The target is a thioredoxin-like [2Fe-2S] ferredoxin from the Bacteroidota/Chlorobiota group.

Target sequence (residues cited without a prefix): MSKKYELPSQVVCMCMGSKCRKYNKDYYKDLKDALKKSHLHHQVEILKTDCTGRCKFAPVVCFQPQNRWLIDFSEKEWQKNIQDLFEIKL

Starting antibody Fv (heavy chain H: and light chain L:, each numbered sequentially): VH: QVQLVQSGSELKKPGASVKVSCKASGYTFTSFSLNWVRQAPGQGLEWMGWIYTEDGEPTYAQGFTGRFVFSLDTSVSTAYLQISSLKAEDTAVYYCARLGPPDPGTGSSVLELAVWGQGTTVTVSS VL: DIQMTQSPSTLSASVGDRVTITCRASQSIATFLAWYQQKPGKAPKLLIYKASSLLSGVPSRFSGSGSGTEFTLTISSLQPDDFATYYCQQRYNLPRTFGQGTKLEIK

Predicted structure:
């Protein structure tokens, strides 16, 4: 793999379907700001997605490459996962 | 210049306590967590956990949830590791460490421990 | 916990040699691997992060490669300053775990 082709090493997929967006809109803003403050915004890509078909379980996010899915999660669970993965506070 | 400076070596008897300090300088102390890493004599490195410097919330690796306590004094930009009821097996070098500053080549934070204290040797013997 | 296994445990080499140290993870860790150098009585020094990214200020004779479960650290032309113990370390999942180390000795 060539060093000249730089991709993010981490991806956070955030569902922005109508039910998920109620929560994920603010979580997205918080994460984006925290990544920038910590200079991680080039290494961690946030991908906003359309409805994933999991609206019953809103809100929905996933972390890649770990393939860690969060569904029907609290703000506390969200914060803990971000802290564990990136060593940052929201 | 970013630095972590640790307290000096300690010689203790079993059952005593020790408090290792790690004083940070050259950066905003509350912007980075501080990690603790142990190295027993002739052994490899073992991650003990970290403390979030903004609110003092510790996270301990399994095996370090009992006698080991992380704490802070943000007024002097200092983190502490306290070990109570010392055992001979606690003999080790204890390091504090944090994530690296942005790599000049990429502008990204280095999500690895690039800044280390010099280590504090704790020796526990009868 | 993700187990990190280094080989060899000890490597004897001469100045000018090309040396390779291998690190194997017990599961895929993608490219979340770092290499550290440690000299006796000193703290570890980060050399390589993201498997192959050379930290600024580290000599260009050091390089890293690999992804998934197999990784290598290579020193293209060994210098006297390079005799040390080398550790790999993963940060894919907590806890951070280190390999057992590879001691690089003068022949």
């Amino acid at each position: 793999m060539s060093k000249k082709y730089e991709l993010p090493s981490q991806v956070v997929c955030m569902c922005m379907g109508s039910k998920c967006r109620k929560y994920n809109k603010d979580y997205y803003k918080d994460l984006k700001d925290a990544l920038k403050k910590s200079h991680l915004h080039h290494q961690v890509e946030i991908l906003k997605t359309d409805c994933t078909g999991r609206c019953k379980f809103a809100p929905v996010v996933c972390f890649q490459p770990q393939n860690r899915w969060l569904i029907d999660f609290s703000e506390k669970e969200w914060q803990k996962n971000i802290q564990d993965l990136f060593e940052i506070k929201l | 210049q970013v630095q972590l400076v640790q307290s000096g070596s300690e010689l203790k008897k079993p059952g005593a306590s020790v408090k290792v300090s790690c004083k940070a300088s050259g950066y905003t102390f509350t912007s980075f967590s501080l990690n603790w890493v142990r190295q027993a004599p002739g052994q490899g490195l073992e991650w003990m956990g970290w403390i979030y410097t903004e609110d003092g919330e510790p996270t301990y690796a399994q095996g370090f949830t009992g006698r080991f306590v992380f704490s802070l004094d943000t007024s002097v930009s200092t983190a502490y590791l306290q070990i109570s009821s010392l055992k001979a097996e606690d003999t080790a070098v204890y390091y504090c460490a944090r994530l690296g500053p942005p790599d000049p080549g990429t502008g990204s934070s280095v999500l690895e421990l690039a800044v280390w204290g010099q280590g504090t040797t704790v020796t526990v013997s009868s | 916990d993700i187990q990190m296994t280094q080989s060899p445990s000890t490597l004897s080499a001469s100045v000018g040699d090309r040396v390779t140290i291998t690190c194997r993870a017990s599961q895929s860790i993608a490219t979340f691997l770092a290499w550290y150098q440690q000299k006796p009585g000193k703290a570890p020094k980060l050399l390589i992060y993201k498997a192959s990214s050379l930290l600024s200020g580290v000599p260009s004779r050091f390089s890293g490669s690999g992804s998934g479960t197999e990784f290598t650290l290579t020193i293209s032309s060994l210098q006297p300053d390079d005799f040390a113990t080398y550790y790999c370390q993963q940060r894919y999942n907590l806890p951070r775990t280190f390999g057992q180390g590879t001691k690089l000795e003068i022949k």

All structures and changes in binding described here were computed, not measured.

The first variant changed H:Leu99 to Phe, H:Leu111 to Tyr and L:Arg91 to Lys. H:Leu99 had rested against Glu87, H:Leu111 against Leu40 and Phe86, and L:Arg91 had hydrogen-bonded to the Leu85 backbone. Predicted affinity decreased relative to the starting design, which remained the reference, the best design so far. No reliable pose emerged; the larger rings may have crowded the interface.

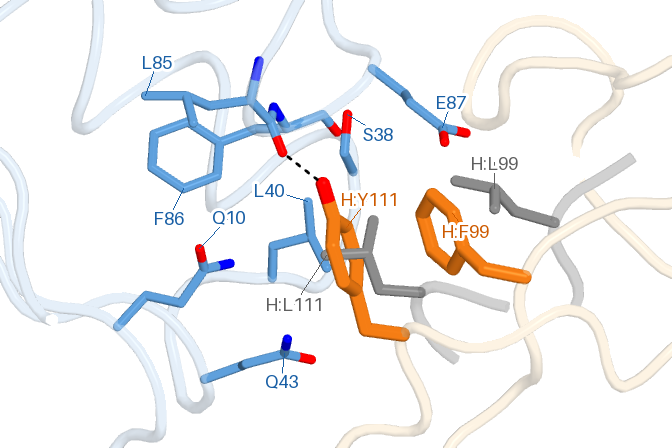
H:Leu111 to Tyr and H:Leu99 to Phe near Leu40, Phe86 and Glu87, with old side chains gray, new ones orange and target residues blue. These views use one predicted model apiece and draw its polar contacts as dashes; the description keeps to bonds found in a majority of the models.

Next came H:Trp50 to Arg, H:Asp55 to Tyr and L:Phe32 to Thr. The tryptophan had covered Asp84 and Glu87, the aspartate had paired with Lys89, and the phenylalanine had touched Ser9, Gln10 and Pro65. Predicted binding was essentially unchanged. H:Arg50 formed a salt bridge with Asp84, which, with new light-chain contacts, perhaps offset the lost bridge to Lys89.

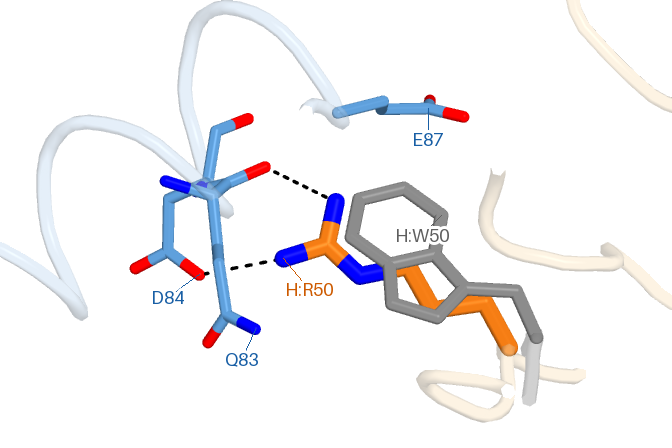
H:Trp50 to Arg beside Gln83, Asp84 and Glu87.

Another variant combined H:Ser108 to Thr, L:Phe32 to Thr and L:Tyr49 to Gln. The serine had grazed His39, His42 and Gln43, the phenylalanine lay on the Pro65 patch, and the framework tyrosine had no stable partner. Predicted affinity increased, and this became the reference. The pose shifted: L:Gln49 hydrogen-bonded to Ser9, L:Thr32 met Pro65 and Gln66, and CDR-H1 replaced CDR-H3 contacts at Ser38 and His39. No single substitution could be credited.

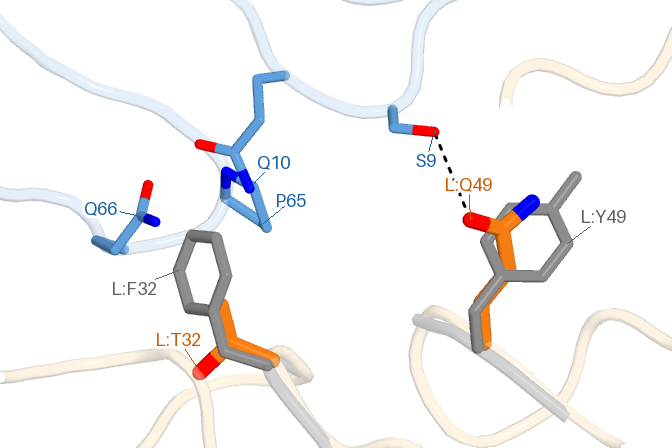
L:Phe32 to Thr and L:Tyr49 to Gln near Ser9 and Pro65, with the old binder overlaid on the new pose.

H:Glu54 to Pro, H:Asp55 to Glu and H:Ser109 to Val altered residues that had bridged to Lys37, bridged to Lys89 and touched Gln43, respectively. Predicted binding was greatly reduced. Although H:Val109 lay against His39 and Leu40, both CDR-H2 salt bridges disappeared, a likely cost. Keeping the negative charge at H:55 did not preserve its pairing here.

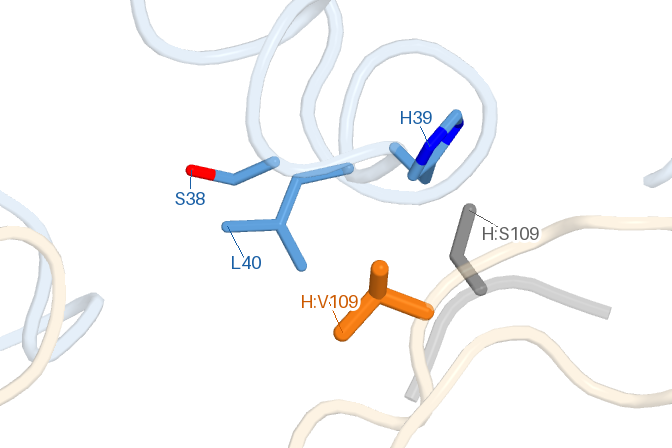
H:Ser109 to Val near His39 and Leu40, with the old binder overlaid on the new pose.

H:Asp55 to Trp, L:Ala30 to Ser and L:Arg91 to Lys replaced partners of Lys89, Pro65 and Glu87, respectively. The variant came out behind in the prediction. In a shifted pose, L:Ser30 and L:Lys91 kept those partners, but H:Trp55 only brushed Gln79. Losing the charge pair with Lys89 may have contributed.

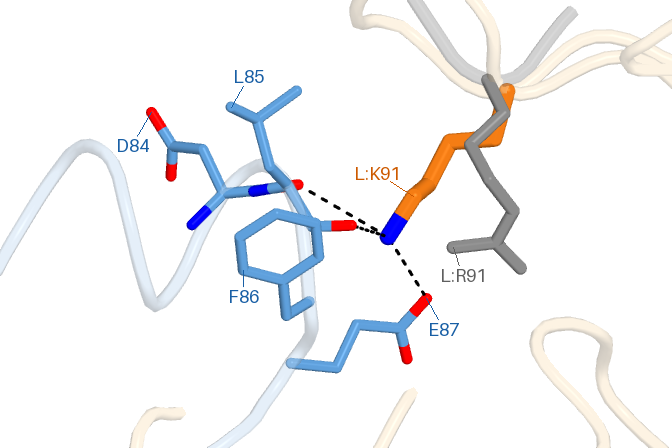
L:Arg91 to Lys beside Asp84, Leu85 and Glu87.

The next substitutions were H:Tyr52 to Phe, H:Val110 to Pro and L:Thr32 to Leu. The tyrosine had lain along Glu87, Ile88 and Lys89, the valine had grazed Gln43, and the threonine had touched Pro65 and Gln66. Predicted binding improved, and all three were carried forward. H:Phe52 also reached Gln83, L:Leu32 covered Ser9, Gln10 and Pro65, and H:Ser33 gained a hydrogen bond to Glu87. Better nonpolar packing may have helped, as may a proline-stiffened CDR-H3.

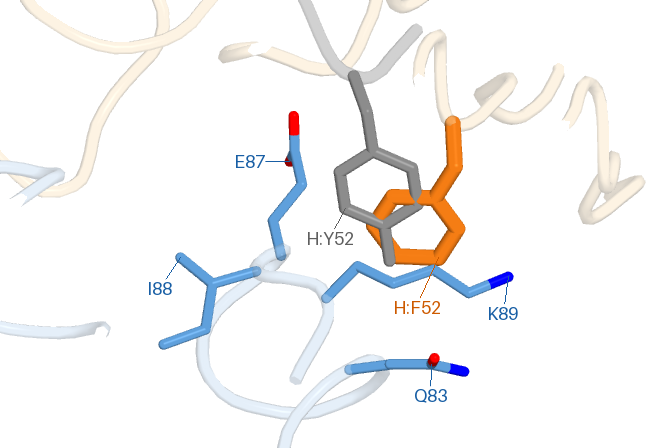
H:Tyr52 to Phe beside Gln83, Glu87, Ile88 and Lys89.

H:Phe52 to Ile, at that same ring, was joined by H:Thr106 to Leu and L:Arg96 to His. The threonine had skimmed Glu6, and the arginine had bonded to the Asp84 backbone. Predicted affinity decreased sharply. H:Ile52 retained only Gln83, and L:His96 scarcely reached Glu87. A branched side chain probably could not span the surface that a flat ring had covered.

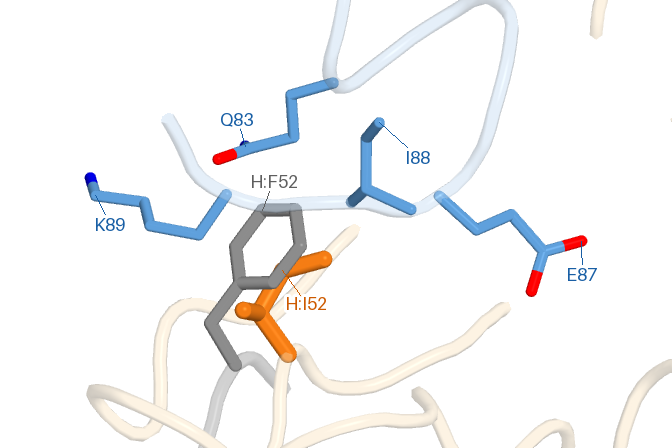
H:Phe52 to Ile with Gln83, Glu87, Ile88 and Lys89.

In CDR-L3, one variant made L:Tyr92 to Asn, L:Asn93 to Gln and L:Arg96 to Lys. The tyrosine had covered Pro65 and Gln66, while the others hydrogen-bonded to Arg68 and the Asp84 backbone. By the model, it was less likely to bind. L:Lys96 paired with Glu87 and the L:Asn92 backbone bonded to Arg68, apparently too little to replace the ring's packing and the earlier bonds.

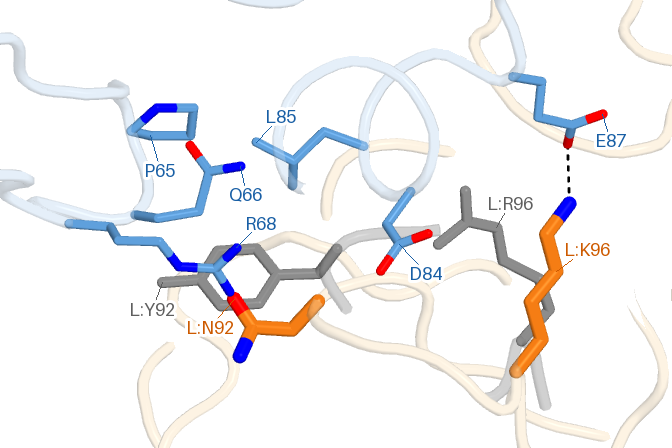
L:Tyr92 to Asn and L:Arg96 to Lys near Pro65, Arg68, Asp84 and Glu87.

L:Tyr92 to Asn was then combined with L:Ala30 to Thr and L:Arg96 to Gln, changing two neighbors of Pro65 and the partner of the Asp84 backbone. The set was predicted to be severely damaging. L:Thr30 still touched Pro65, but the other two made only glancing contacts, and L:Asn93 lost its bond to Arg68. CDR-L3 seemed to have loosened its hold.

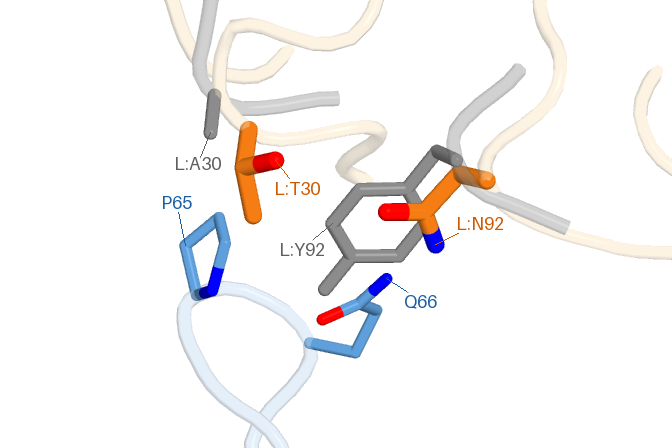
L:Tyr92 to Asn and L:Ala30 to Thr beside Pro65 and Gln66.

The same two CDR-L3 sites received L:Tyr92 to Phe and L:Arg96 to Val, alongside H:Glu54 to Tyr at the fringe of Lys89. These were predicted to be tolerated, without gain, and the reference stood. L:Phe92 preserved the contacts with Pro65 and Gln66, while L:Val96 made no lasting ones. This suggested that the ring mattered more than its hydroxyl or the arginine.

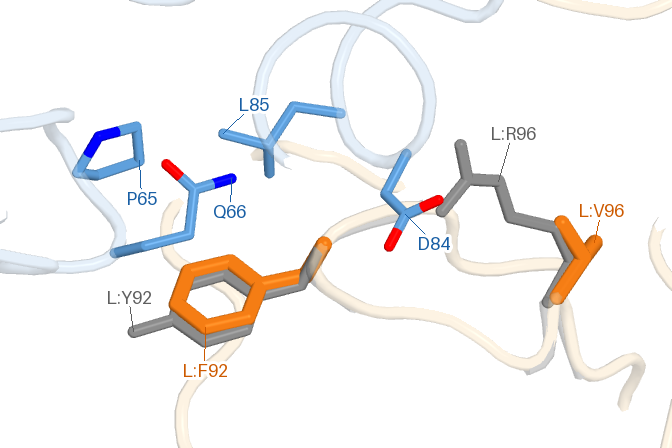
L:Tyr92 to Phe and L:Arg96 to Val near Pro65, Gln66 and Asp84.

H:Trp50 to Ser, L:Lys50 to Gln and L:Asn93 to Trp followed. The tryptophan had spanned Gln83, Asp84 and Glu87, the lysine had paired with Glu6, and the asparagine had bonded to Arg68. This variant fell far behind in the prediction. L:Trp93 leaned on Gln66 and Arg68, but H:Ser50 had no stable contact and the Glu6 bridge vanished. Either loss could have been costly.

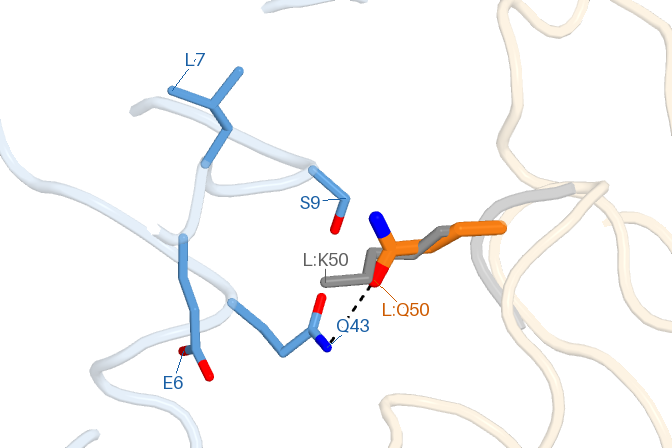
L:Lys50 to Gln beside Glu6, Leu7 and Ser9.

H:Ser33 to Tyr, H:Glu54 to Ile and L:Leu94 to Tyr replaced a hydrogen-bond partner of Glu87, a loose neighbor of Lys89 and a contact of Asp84. Predicted affinity decreased steeply. H:Tyr33 engaged Gln83, Asp84 and Glu87, but H:Phe52 lost Glu87 and Ile88, and L:Tyr94 left Asp84. The bulk at H:33 may have won its contacts at its neighbors' expense.

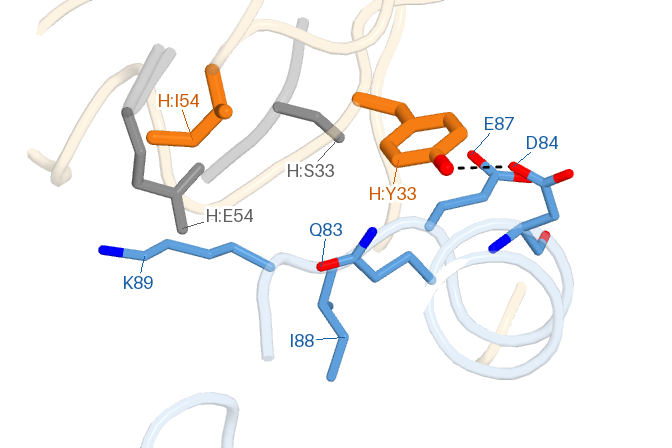
H:Ser33 to Tyr and H:Glu54 to Ile near Asp84, Glu87 and Lys89.

Two reversions, H:Phe52 to Tyr and H:Thr108 to Ser, accompanied L:Leu32 to Met. The old residues had touched the Glu87 stretch, His42 and the Pro65 patch, respectively. Predicted binding was reduced. H:Ser108 bonded to Glu6, but H:Tyr52 only skimmed Gln83 and Lys89, H:Ser33 lost Glu87, and L:Met32 missed Ser9. The added hydroxyl possibly disturbed the fit around Glu87.

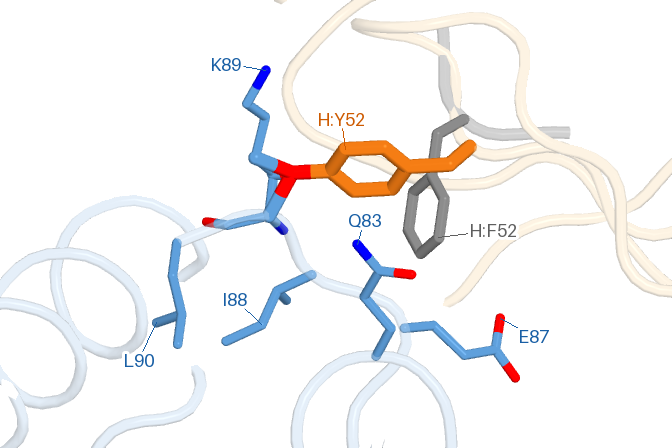
H:Phe52 to Tyr beside Gln83, Glu87 and Lys89.

H:Phe52 to Tyr recurred with H:Ser109 to Tyr and L:Leu94 to Ser; the serine had contacted His39 and Gln43, and the leucine Asp84. The model rated this variant less likely to bind. H:Tyr52 held only Ile88 and Lys89, H:Tyr109 merely brushed Gln43, and H:Ser33 switched to the Glu87 backbone. This again suggested, without isolating it, a preference for phenylalanine.

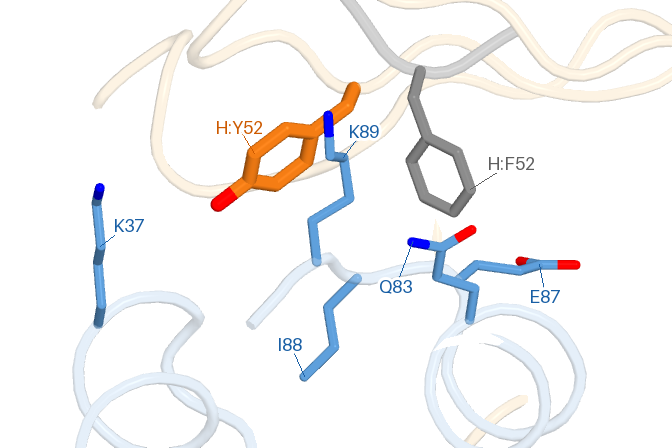
H:Phe52 to Tyr with Lys37, Glu87, Ile88 and Lys89.

H:Trp50 to Tyr, H:Pro102 to Asn and L:Leu94 to His changed the ring over Gln83, Asp84 and Glu87 and contacts of His39 and Asp84. Predicted binding was strongly reduced. H:Tyr50 bonded to the Gln83 backbone but no longer covered Asp84, and H:Asn102 lost His39. Polar groups seemed poor replacements for that packing.

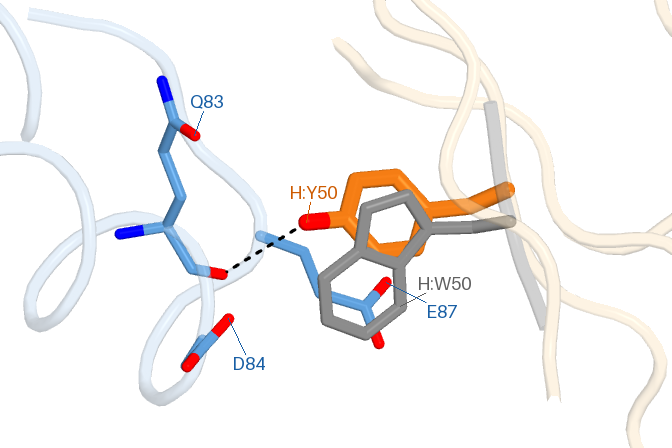
H:Trp50 to Tyr beside Gln83, Asp84 and Glu87.

Another variant carried H:Phe52 to Asp, H:Ser109 to Asn and L:Arg91 to Gln. The ring had covered the Glu87 stretch, the serine had met His39 and Gln43, and the arginine had grazed Leu85 and Glu87. It came out far behind in the prediction. With no dependable pose, contacts could not explain this, though an aspartate near Glu87 might be repelled.

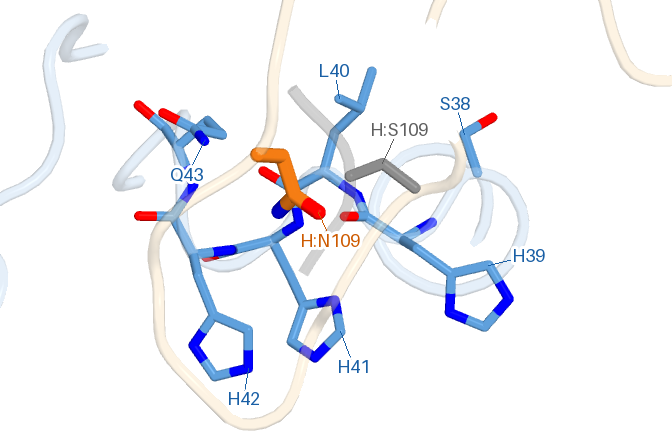
H:Ser109 to Asn near His39 and Gln43, with the variant overlaid on the earlier pose.

H:Leu111 to Gly, L:Gln49 to Tyr and L:Tyr92 to Phe came together. The leucine had rested on Leu40 and Phe86, the glutamine had bonded to Gln43, and the tyrosine had covered Pro65 and Gln66. Predicted affinity increased, making this the reference. L:Phe92 kept its contacts and L:Arg91 gained a bond to Ser9, but H:Gly111 and L:Tyr49 hardly touched the target. The contacts explained the gain poorly; glycine may have relieved loop strain.

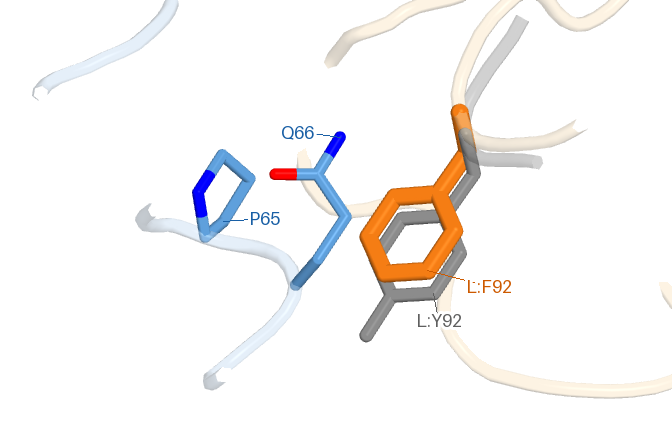
L:Tyr92 to Phe beside Pro65 and Gln66.

H:Phe32 to Pro, H:Glu112 to Gln and L:Leu55 to Gln altered a faint contact of Ser38 and His39 and two residues without stable partners. Predicted binding was about the same, so the reference was kept. H:Pro32 met Ile88, and L:Arg91 traded Ser9 for a salt bridge with Glu87. These peripheral sites probably contributed little.

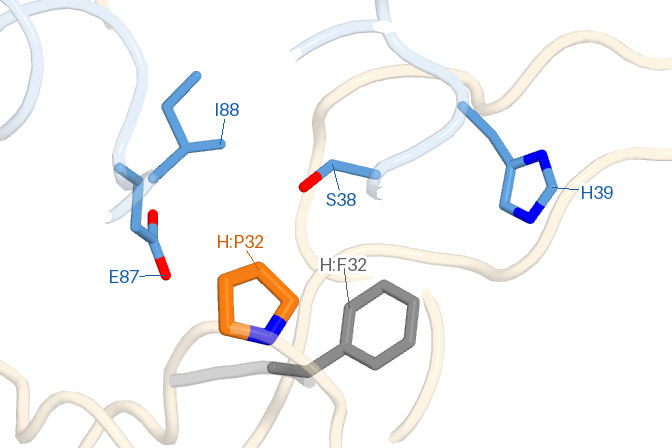
H:Phe32 to Pro near Ser38, His39 and Ile88.

The best design carried H:Tyr52 to Phe, H:Ser108 to Thr, H:Val110 to Pro, H:Leu111 to Gly, L:Phe32 to Leu and L:Tyr92 to Phe, with L:Tyr49 restored. It came out far ahead of the start in the prediction, with a confidently modelled interface.

Its sequence: VH: QVQLVQSGSELKKPGASVKVSCKASGYTFTSFSLNWVRQAPGQGLEWMGWIFTEDGEPTYAQGFTGRFVFSLDTSVSTAYLQISSLKAEDTAVYYCARLGPPDPGTGTSPGELAVWGQGTTVTVSS VL: DIQMTQSPSTLSASVGDRVTITCRASQSIATLLAWYQQKPGKAPKLLIYKASSLLSGVPSRFSGSGSGTEFTLTISSLQPDDFATYYCQQRFNLPRTFGQGTKLEIK

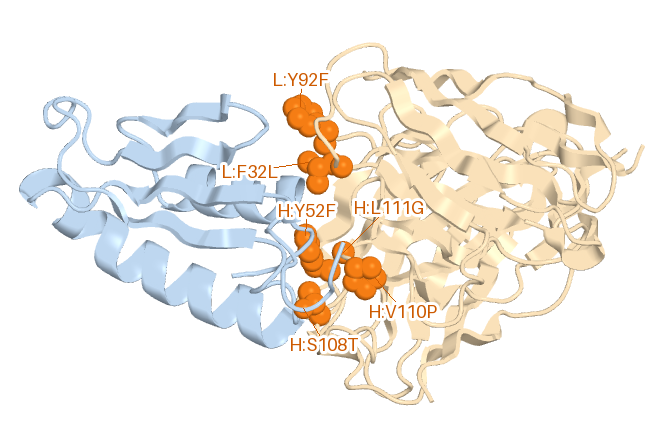
The final complex, with the target pale blue, the binder pale orange and side chains that differ from the start as orange spheres.

The predictions favored a binder that covered the target's stretch from Gln83 to Lys89 with aromatic rings, H:Trp50 and H:Phe52, although arginine at H:50 was tolerated in one combination. Around these rings, small polar H:Ser33 and H:Asn35 hydrogen-bonded to Glu87, acidic H:Asp55 and H:Glu57 paired with Lys89, and H:Leu99 and L:Leu94 supplied packing. At Pro65 and its surroundings, the favored partners were nonpolar L:Leu32 and an aromatic ring at L:92, supported by L:Lys50 opposite Glu6 and L:Asn93 opposite Arg68. Compact H:Pro102, H:Thr108 and H:Ser109 suited the loop from His39 to Gln43.

The predictions disfavored variants that removed the ring at H:52 or L:92, put serine or tyrosine at H:50, added bulk at H:33, H:99 or H:111, or gave up salt bridges without compensation. Because substitutions always came in groups, each of these preferences remained an inference.